# Shaping a nanobody against FhuF

The target is the siderophore-iron reductase FhuF from Bacillaceae: MSRVSLTAEETEMLRSFRFLTERPEECELISASQLINGVGMEAFIQKYSGKIGSEDKKVLSSLLLKRYAFAAVISLFSFSVFNKRLNVSPDNVFLADGEKNGLWMPGFYFQDQDASEVIDRESEREEVAKEVFRDHVFPLIETAKKAGNISDLITWENVAIYLFWVYEVLIHQEELGHARERMEEDFRWLLKESNAALFGPYQKNPLGRFHSEKQFVAEQDSVLRVRKTCCFSYKLRGGEALRCSTCPQTCNVKQRKGVR

The starting nanobody, numbered sequentially along its chain: QVQLQESGGGLVQAGGSLRLSCAGSGRTDFIEIMAWFRQAPGKEREFVSSINTLDGSIVYRDSVKGRFTIARDNAANAVYLQMNSLKPEDTAVYYCAARDMLDGTIYWGQGTQVTVSS

Computed backbone of the complex, before any changes:
Amino acid sequence: MSRVSLTAEETEMLRSFRFLTERPEECELISASQLINGVGMEAFIQKYSGKIGSEDKKVLSSLLLKRYAFAAVISLFSFSVFNKRLNVSPDNVFLADGEKNGLWMPGFYFQDQDASEVIDRESEREEVAKEVFRDHVFPLIETAKKAGNISDLITWENVAIYLFWVYEVLIHQEELGHARERMEEDFRWLLKESNAALFGPYQKNPLGRFHSEKQFVAEQDSVLRVRKTCCFSYKLRGGEALRCSTCPQTCNVKQRKGVR
Amino acid sequence: QVQLQESGGGLVQAGGSLRLSCAGSGRTDFIEIMAWFRQAPGKEREFVSSINTLDGSIVYRDSVKGRFTIARDNAANAVYLQMNSLKPEDTAVYYCAARDMLDGTIYWGQGTQVTVSS
């Protein structure tokens, strides 16, 4: 396997997902290995409650998963778009504390940022999925669930929404045209029920559960996938600007009122 | 970069209606939230309504529920605020805002004045 560096263009694309190219000197780094430890997750939530915008552990854990979804996005995007594997091991991934516009928006620092070129896509795709989900995101979800007393459904939907956005919306950008077919193949494969075990000890694919049919939403004049669970974001305090909630006001997602 | 341009403000009698428009241009693919805020003279800017472009959720400030309706035209990258049963308390400069899902950048329009006379 040849080790390769990401190109400047590839790195710039990943920066959109809060990928950090340099170790930040002024902020505290928290290894993913510490977050997949229950004591470490509890300590993180207690320490960062003010920066996350709530002291409610359920809200904090939900927000953490929304932000952390982009660690999975970074790795899967590199695999599907660049045909390169990043080292997504919890020992190699660090969360860098960050705030923008009153919102907690952490960066992701990969200590070893070298990649490997993908040669056998079928076998390597399976390995990447396991490394991203079963060996990283799933253990983190387990500690976050316990610390925040939130359900599997909330946690996985918080991750799923952004993955679905990448593979169903972002995919249509012109600069991704060269990889579009590969992205479609990888996404279909990722959602197969036969792949449920790559996400953790699941009989049903936890991402596939939220891949519901899109519905026409008259208020947006578009076809969207309506969220099934409450992410609790509406309970967050804003920064210096007036607070703005990004979730439904209730913990139950409402169905569309009209159908076309 | 995203640019936002509001229109549709004006003077209206109490009980009347106005429809505000906000046209967005630029790289709008990364916008998760489009929203309306307002600022009355001498007061802090306050949230009015928002629409989430990814999951379809809509939020209203309690004082405008049932009177205001937010809608989006995805093809035009535009958001609208239909304001009915207007009250003098609704007098403010109304701002369109859009928030980037990835880094939290908030883009603001320049605002449009709404004045509700008794």

Every structure and outcome here comes from a computer prediction of the complex, not from measurement.

## CDR3 and its neighbouring loops

Q: Would you expect Arg27Ser, Ile58Leu, Leu102Ile and Gly104Asp to destabilise the complex?

A: Yes, it is predicted to be less stable, so the starting design remains the incumbent, our best so far. Binder Leu102 nestles against target Ser16, Phe17, Phe70 and Trp165, while the Gly104 backbone hydrogen-bonds to target Asn101. The mutant cannot be placed reliably. New branching and charge may disturb this loop, but no substitution can be singled out.

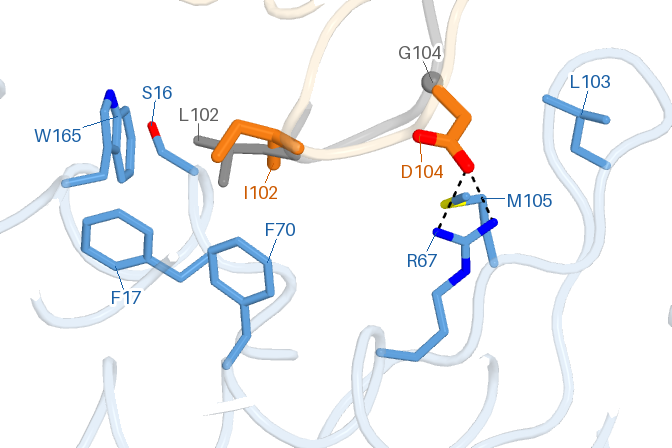
Leu102Ile and Gly104Asp near target Phe17, Phe70 and Trp165, with old side chains gray, new ones orange and target residues blue. Here and below, any dashes link polar atoms that lie close in one sampled model; the text follows the consensus of the predictions, so the two can differ.

Q: Do Asn52His, Val59Gln, Met101Phe and Leu102Thr weaken binding?

A: Yes, predicted binding weakens, and no convincing arrangement emerges. In the incumbent, the Asn52 backbone bonds to target Gln220, and Met101 lies against target Tyr162 and Trp165. A rigid ring might fit there less easily than flexible methionine, though the other substitutions could equally be responsible.

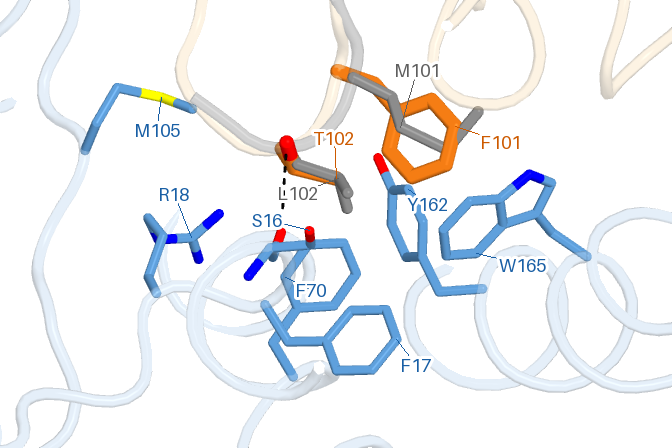
Leu102Thr and Met101Phe near target Ser16, Phe70, Tyr162 and Trp165.

Q: Suppose we introduce Asp55Tyr and Gly104Tyr. What happens to binding?

A: Predicted binding decreases. Binder Asp55 rests against target Arg227, where its negative charge may help, and Gly104 may leave little room for a ring. With the mutant's position uncertain, both explanations are inferences.

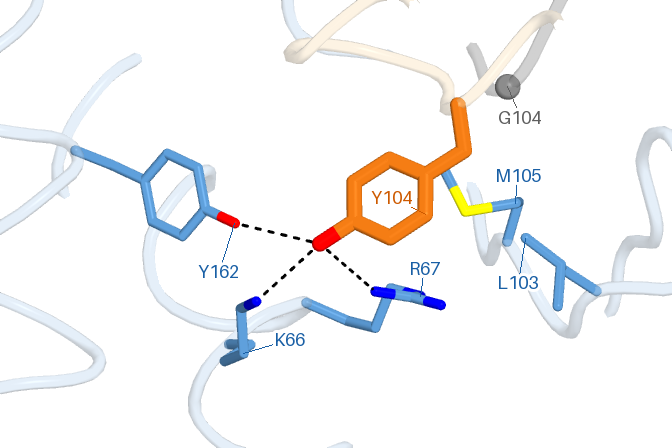
Gly104Tyr near target Lys66, Arg67, Leu103 and Met105.

Q: Do Ile33Val and Ile106Val weaken or strengthen binding?

A: Neither; modelled binding is about steady, and the incumbent stays. Each side chain loses one carbon but remains hydrophobic. Binder residue 33 only grazes the target before and after. Val106 keeps the contact with target Asn101 and adds Leu242, while binder Asn74 leaves target Ser222.

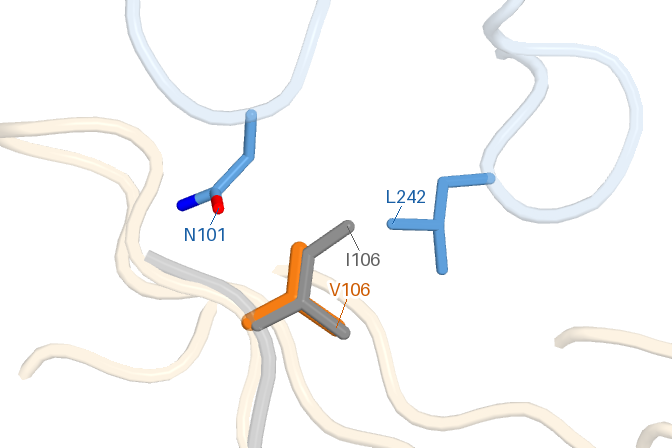
Ile106Val beside target Asn101 and Leu242.

Q: What would you expect from Leu102Thr with Asp103Tyr?

A: Expect much stronger binding, by prediction; both substitutions enter the incumbent. Binder Thr102 gives up leucine's aromatic neighbours but hydrogen-bonds to the target's Ser16 backbone and keeps the backbone bond to Arg18. Where Asp103 only skimmed the surface, Tyr103 lies against target Arg18 and Lys100, and its backbone bonds to target Asn101. An aromatic ring plausibly suits those long, positively charged side chains.

The binder also shifts, bringing its Phe30 onto target Phe17. Leu102Thr appeared in an earlier losing mutant, so the credit here belongs to the pair.

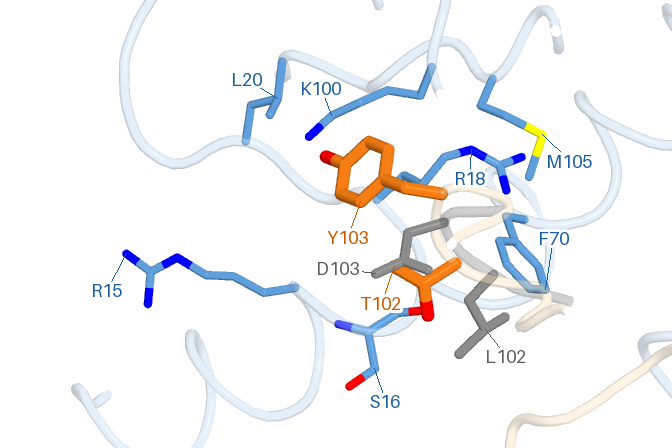
Leu102Thr and Asp103Tyr near target Ser16, Arg18 and Lys100.

## Around target Tyr162 and Trp165

Q: So if we introduce Gly56Tyr and Met101Phe, does binding go down?

A: Yes, predicted binding drops. Binder residue 56 trades a backbone hydrogen bond to target Gln220 for contact with Leu224. Phe101 still meets target Phe70 and Trp165 but loses Tyr162, and binder Tyr103 parts from target Lys100 and Asn101. The ring at 101 may displace CDR3, although Tyr56 could also drive the shift.

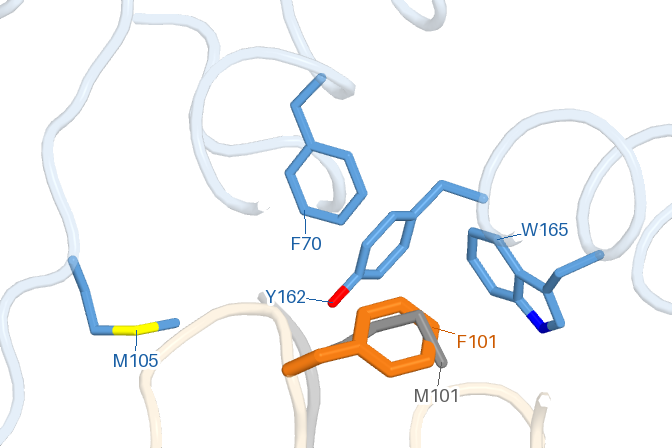
Met101Phe among target Phe70, Met105, Tyr162 and Trp165.

Q: Would you expect Phe30Leu and Thr102Ser to destabilise the complex?

A: Yes, the modelled complex is likely destabilised. Binder Phe30 spans target Ser16, Phe17, Trp165 and Leu170, whereas the smaller leucine reaches only Trp165. Ser102 preserves threonine's contacts, making the lost ring the likelier cause. Binder Arg27 and Tyr103 also lose hydrogen bonds to target Ser16 and Asn101, respectively.

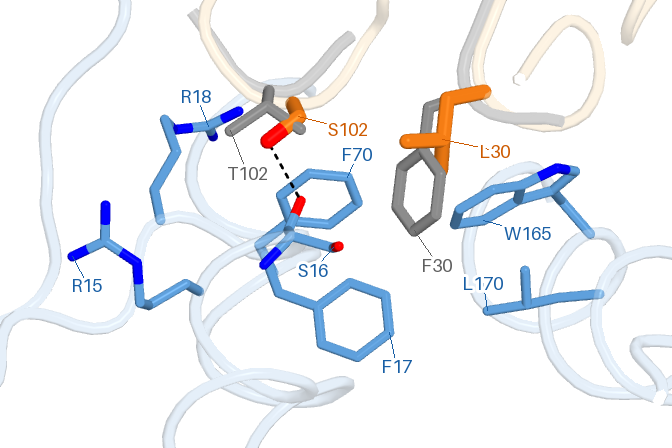
Thr102Ser and Phe30Leu near target Ser16, Phe17, Trp165 and Leu170.

Q: Do Glu32Leu and Arg99Pro weaken binding?

A: Yes, predicted binding weakens greatly, leaving no dependable model of the complex. Leucine cannot make the side-chain hydrogen bond that binder Glu32 offers target Tyr162. Proline removes the long Arg99 side chain that rests on target Leu103, and may also distort CDR3.

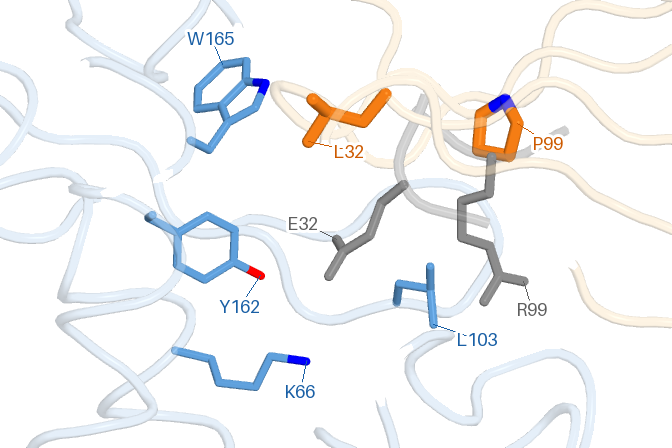
Glu32Leu and Arg99Pro near target Lys66, Leu103 and Tyr162.

Q: Now take Asp29Ala with Ile106Met. What happens to binding?

A: Computed binding increases, and this mutant becomes the incumbent. Binder Ala29 retains the backbone bond to target Trp165 and replaces a hydrogen bond to Gln173 with simple contact. Residue 106 has no persistent partner before or after. Shedding a charge beside a hydrophobic patch may help, but the contacts do not clearly explain the gain.

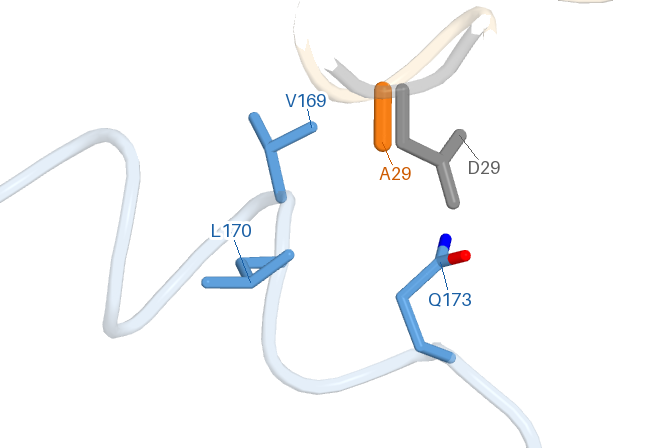
Asp29Ala beside target Val169, Leu170 and Gln173.

Q: Do Phe30Ser, Leu54Lys, Met101Phe and Thr102Ser weaken or strengthen binding?

A: They sharply weaken predicted binding, and the mutant's placement is unclear. Binder Phe30, Leu54 and Met101 all touch target Trp165, with Leu54 also covering target Ile161 and Tyr162. Removing a ring and inserting a charge probably breaks up this hydrophobic cluster.

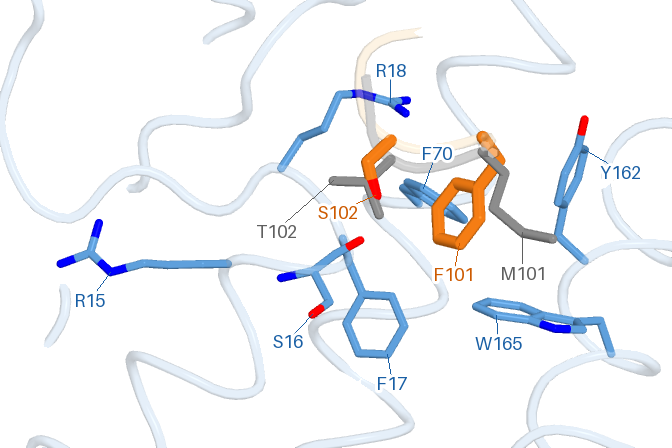
Met101Phe and Thr102Ser laid onto the earlier design's pose, near target Ser16, Phe70, Tyr162 and Trp165.

## The aromatic patch and the surrounding target loops

Q: What would you expect from Phe30Trp with Ile33Tyr?

A: Expect roughly unchanged binding in the model, so neither is kept. Binder Trp30 holds target Ser16, Trp165 and Leu170 while exchanging Phe17 for Gln173. Tyr33 reaches target Ala241 and Leu242, where isoleucine had no regular partner. Extra contact alone evidently guarantees no gain.

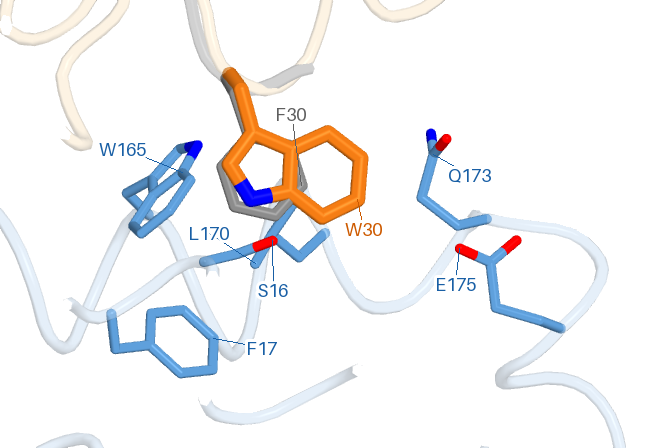
Phe30Trp near target Phe17, Trp165, Leu170 and Gln173.

Q: If we introduce Ala29Pro, Ala97Lys, Arg99Tyr and Tyr103Glu, does binding go down?

A: Yes, predicted binding drops steeply, and the mutant finds no trustworthy fit. Glu103 removes the ring lying against target Arg18 and Lys100, and Tyr99 replaces the arginine touching target Leu103. Pro29 may strain a backbone that bonds to target Trp165, while Lys97 adds bulk and charge at a position without steady target contact. Any of these could contribute.

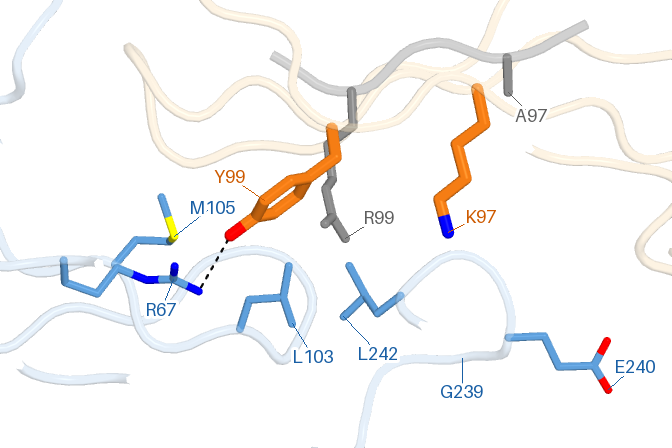
Arg99Tyr and Ala97Lys near target Leu103, Glu240 and Leu242.

Q: Would you expect Ala35His, Ile51Asn, Asp55Trp and Thr105Asp to destabilise the complex?

A: Yes, the predicted destabilisation is large, and the new contacts cannot be read with confidence. Binder Asp55 pairs backbone to backbone with target Arg227, an arrangement tryptophan might crowd. Asn51 makes the side chain against target Gln220 polar. Binder Ala35 and Thr105 have little or no target contact, but their replacements could disturb the loops.

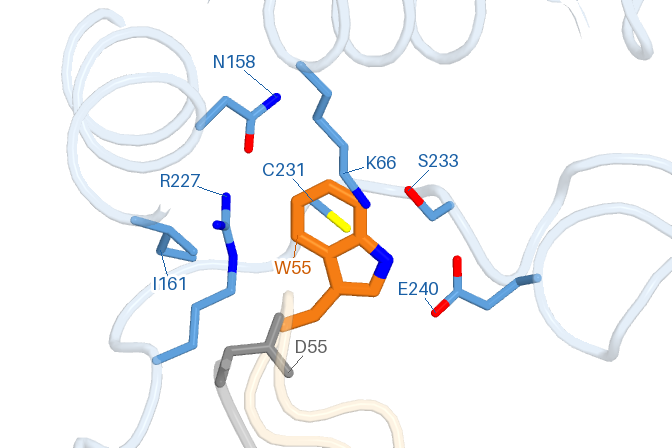
Asp55Trp laid onto the earlier design's pose, near target Ile161, Arg227 and Ser233.

Q: Do Phe30Trp, Ile33Tyr, Met101Ile and Met106Ile weaken binding?

A: No, they strengthen predicted binding, and all four are kept. Binder Trp30 retains phenylalanine's partners. Tyr33 now hydrogen-bonds to target Lys66 and Glu240 besides touching Ala241 and Leu242. Ile101 loses methionine's backbone bond to target Arg18 but stays against Phe70, Tyr162 and Trp165. The restored Ile106 reaches target Leu242.

Trp30 and Tyr33 alone made little difference, so one or both isoleucines matter here, perhaps by letting the rings settle more favourably.

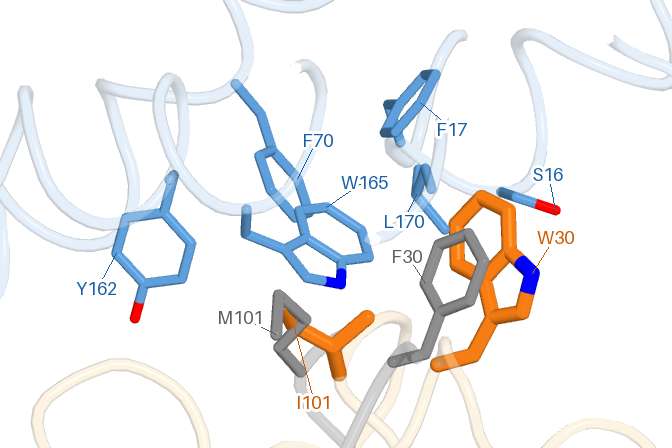
Met101Ile and Phe30Trp near target Phe17, Phe70, Tyr162 and Trp165.

## The whole interface

The best design carries Asp29Ala, Phe30Trp, Ile33Tyr, Met101Ile, Leu102Thr and Asp103Tyr. Its interface is confidently modelled, and it is predicted to bind far better than the start.

Its sequence: QVQLQESGGGLVQAGGSLRLSCAGSGRTAWIEYMAWFRQAPGKEREFVSSINTLDGSIVYRDSVKGRFTIARDNAANAVYLQMNSLKPEDTAVYYCAARDITYGTIYWGQGTQVTVSS

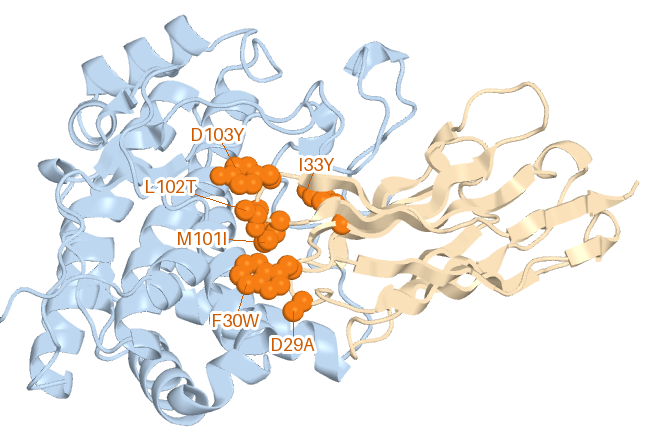
The final complex, with the target pale blue, the binder pale orange and side chains that differ from the start as orange spheres.

At the centre, the predictions favour hydrophobic cover around target Trp165: an aromatic ring at binder position 30, leucine at 54 and isoleucine at 101, with alanine nearby at 29. Beside target Ser16, Arg18 and Lys100, they favour binder Thr102 paired with Tyr103. Binder Glu32 supplies a salt bridge to target Lys66 and a hydrogen bond to Tyr162, while binder Tyr33, Arg99 and Ile106 engage the target loop from Gly239 to Leu242 through hydrogen bonds and packing.

They disfavour mutants that shrink binder residue 30, put a charge at 54 or phenylalanine at 101, place large rings at 55, or replace Glu32, Arg99 or Gly104. Each of these substitutions came with others, so the warnings apply most firmly to the combinations tried.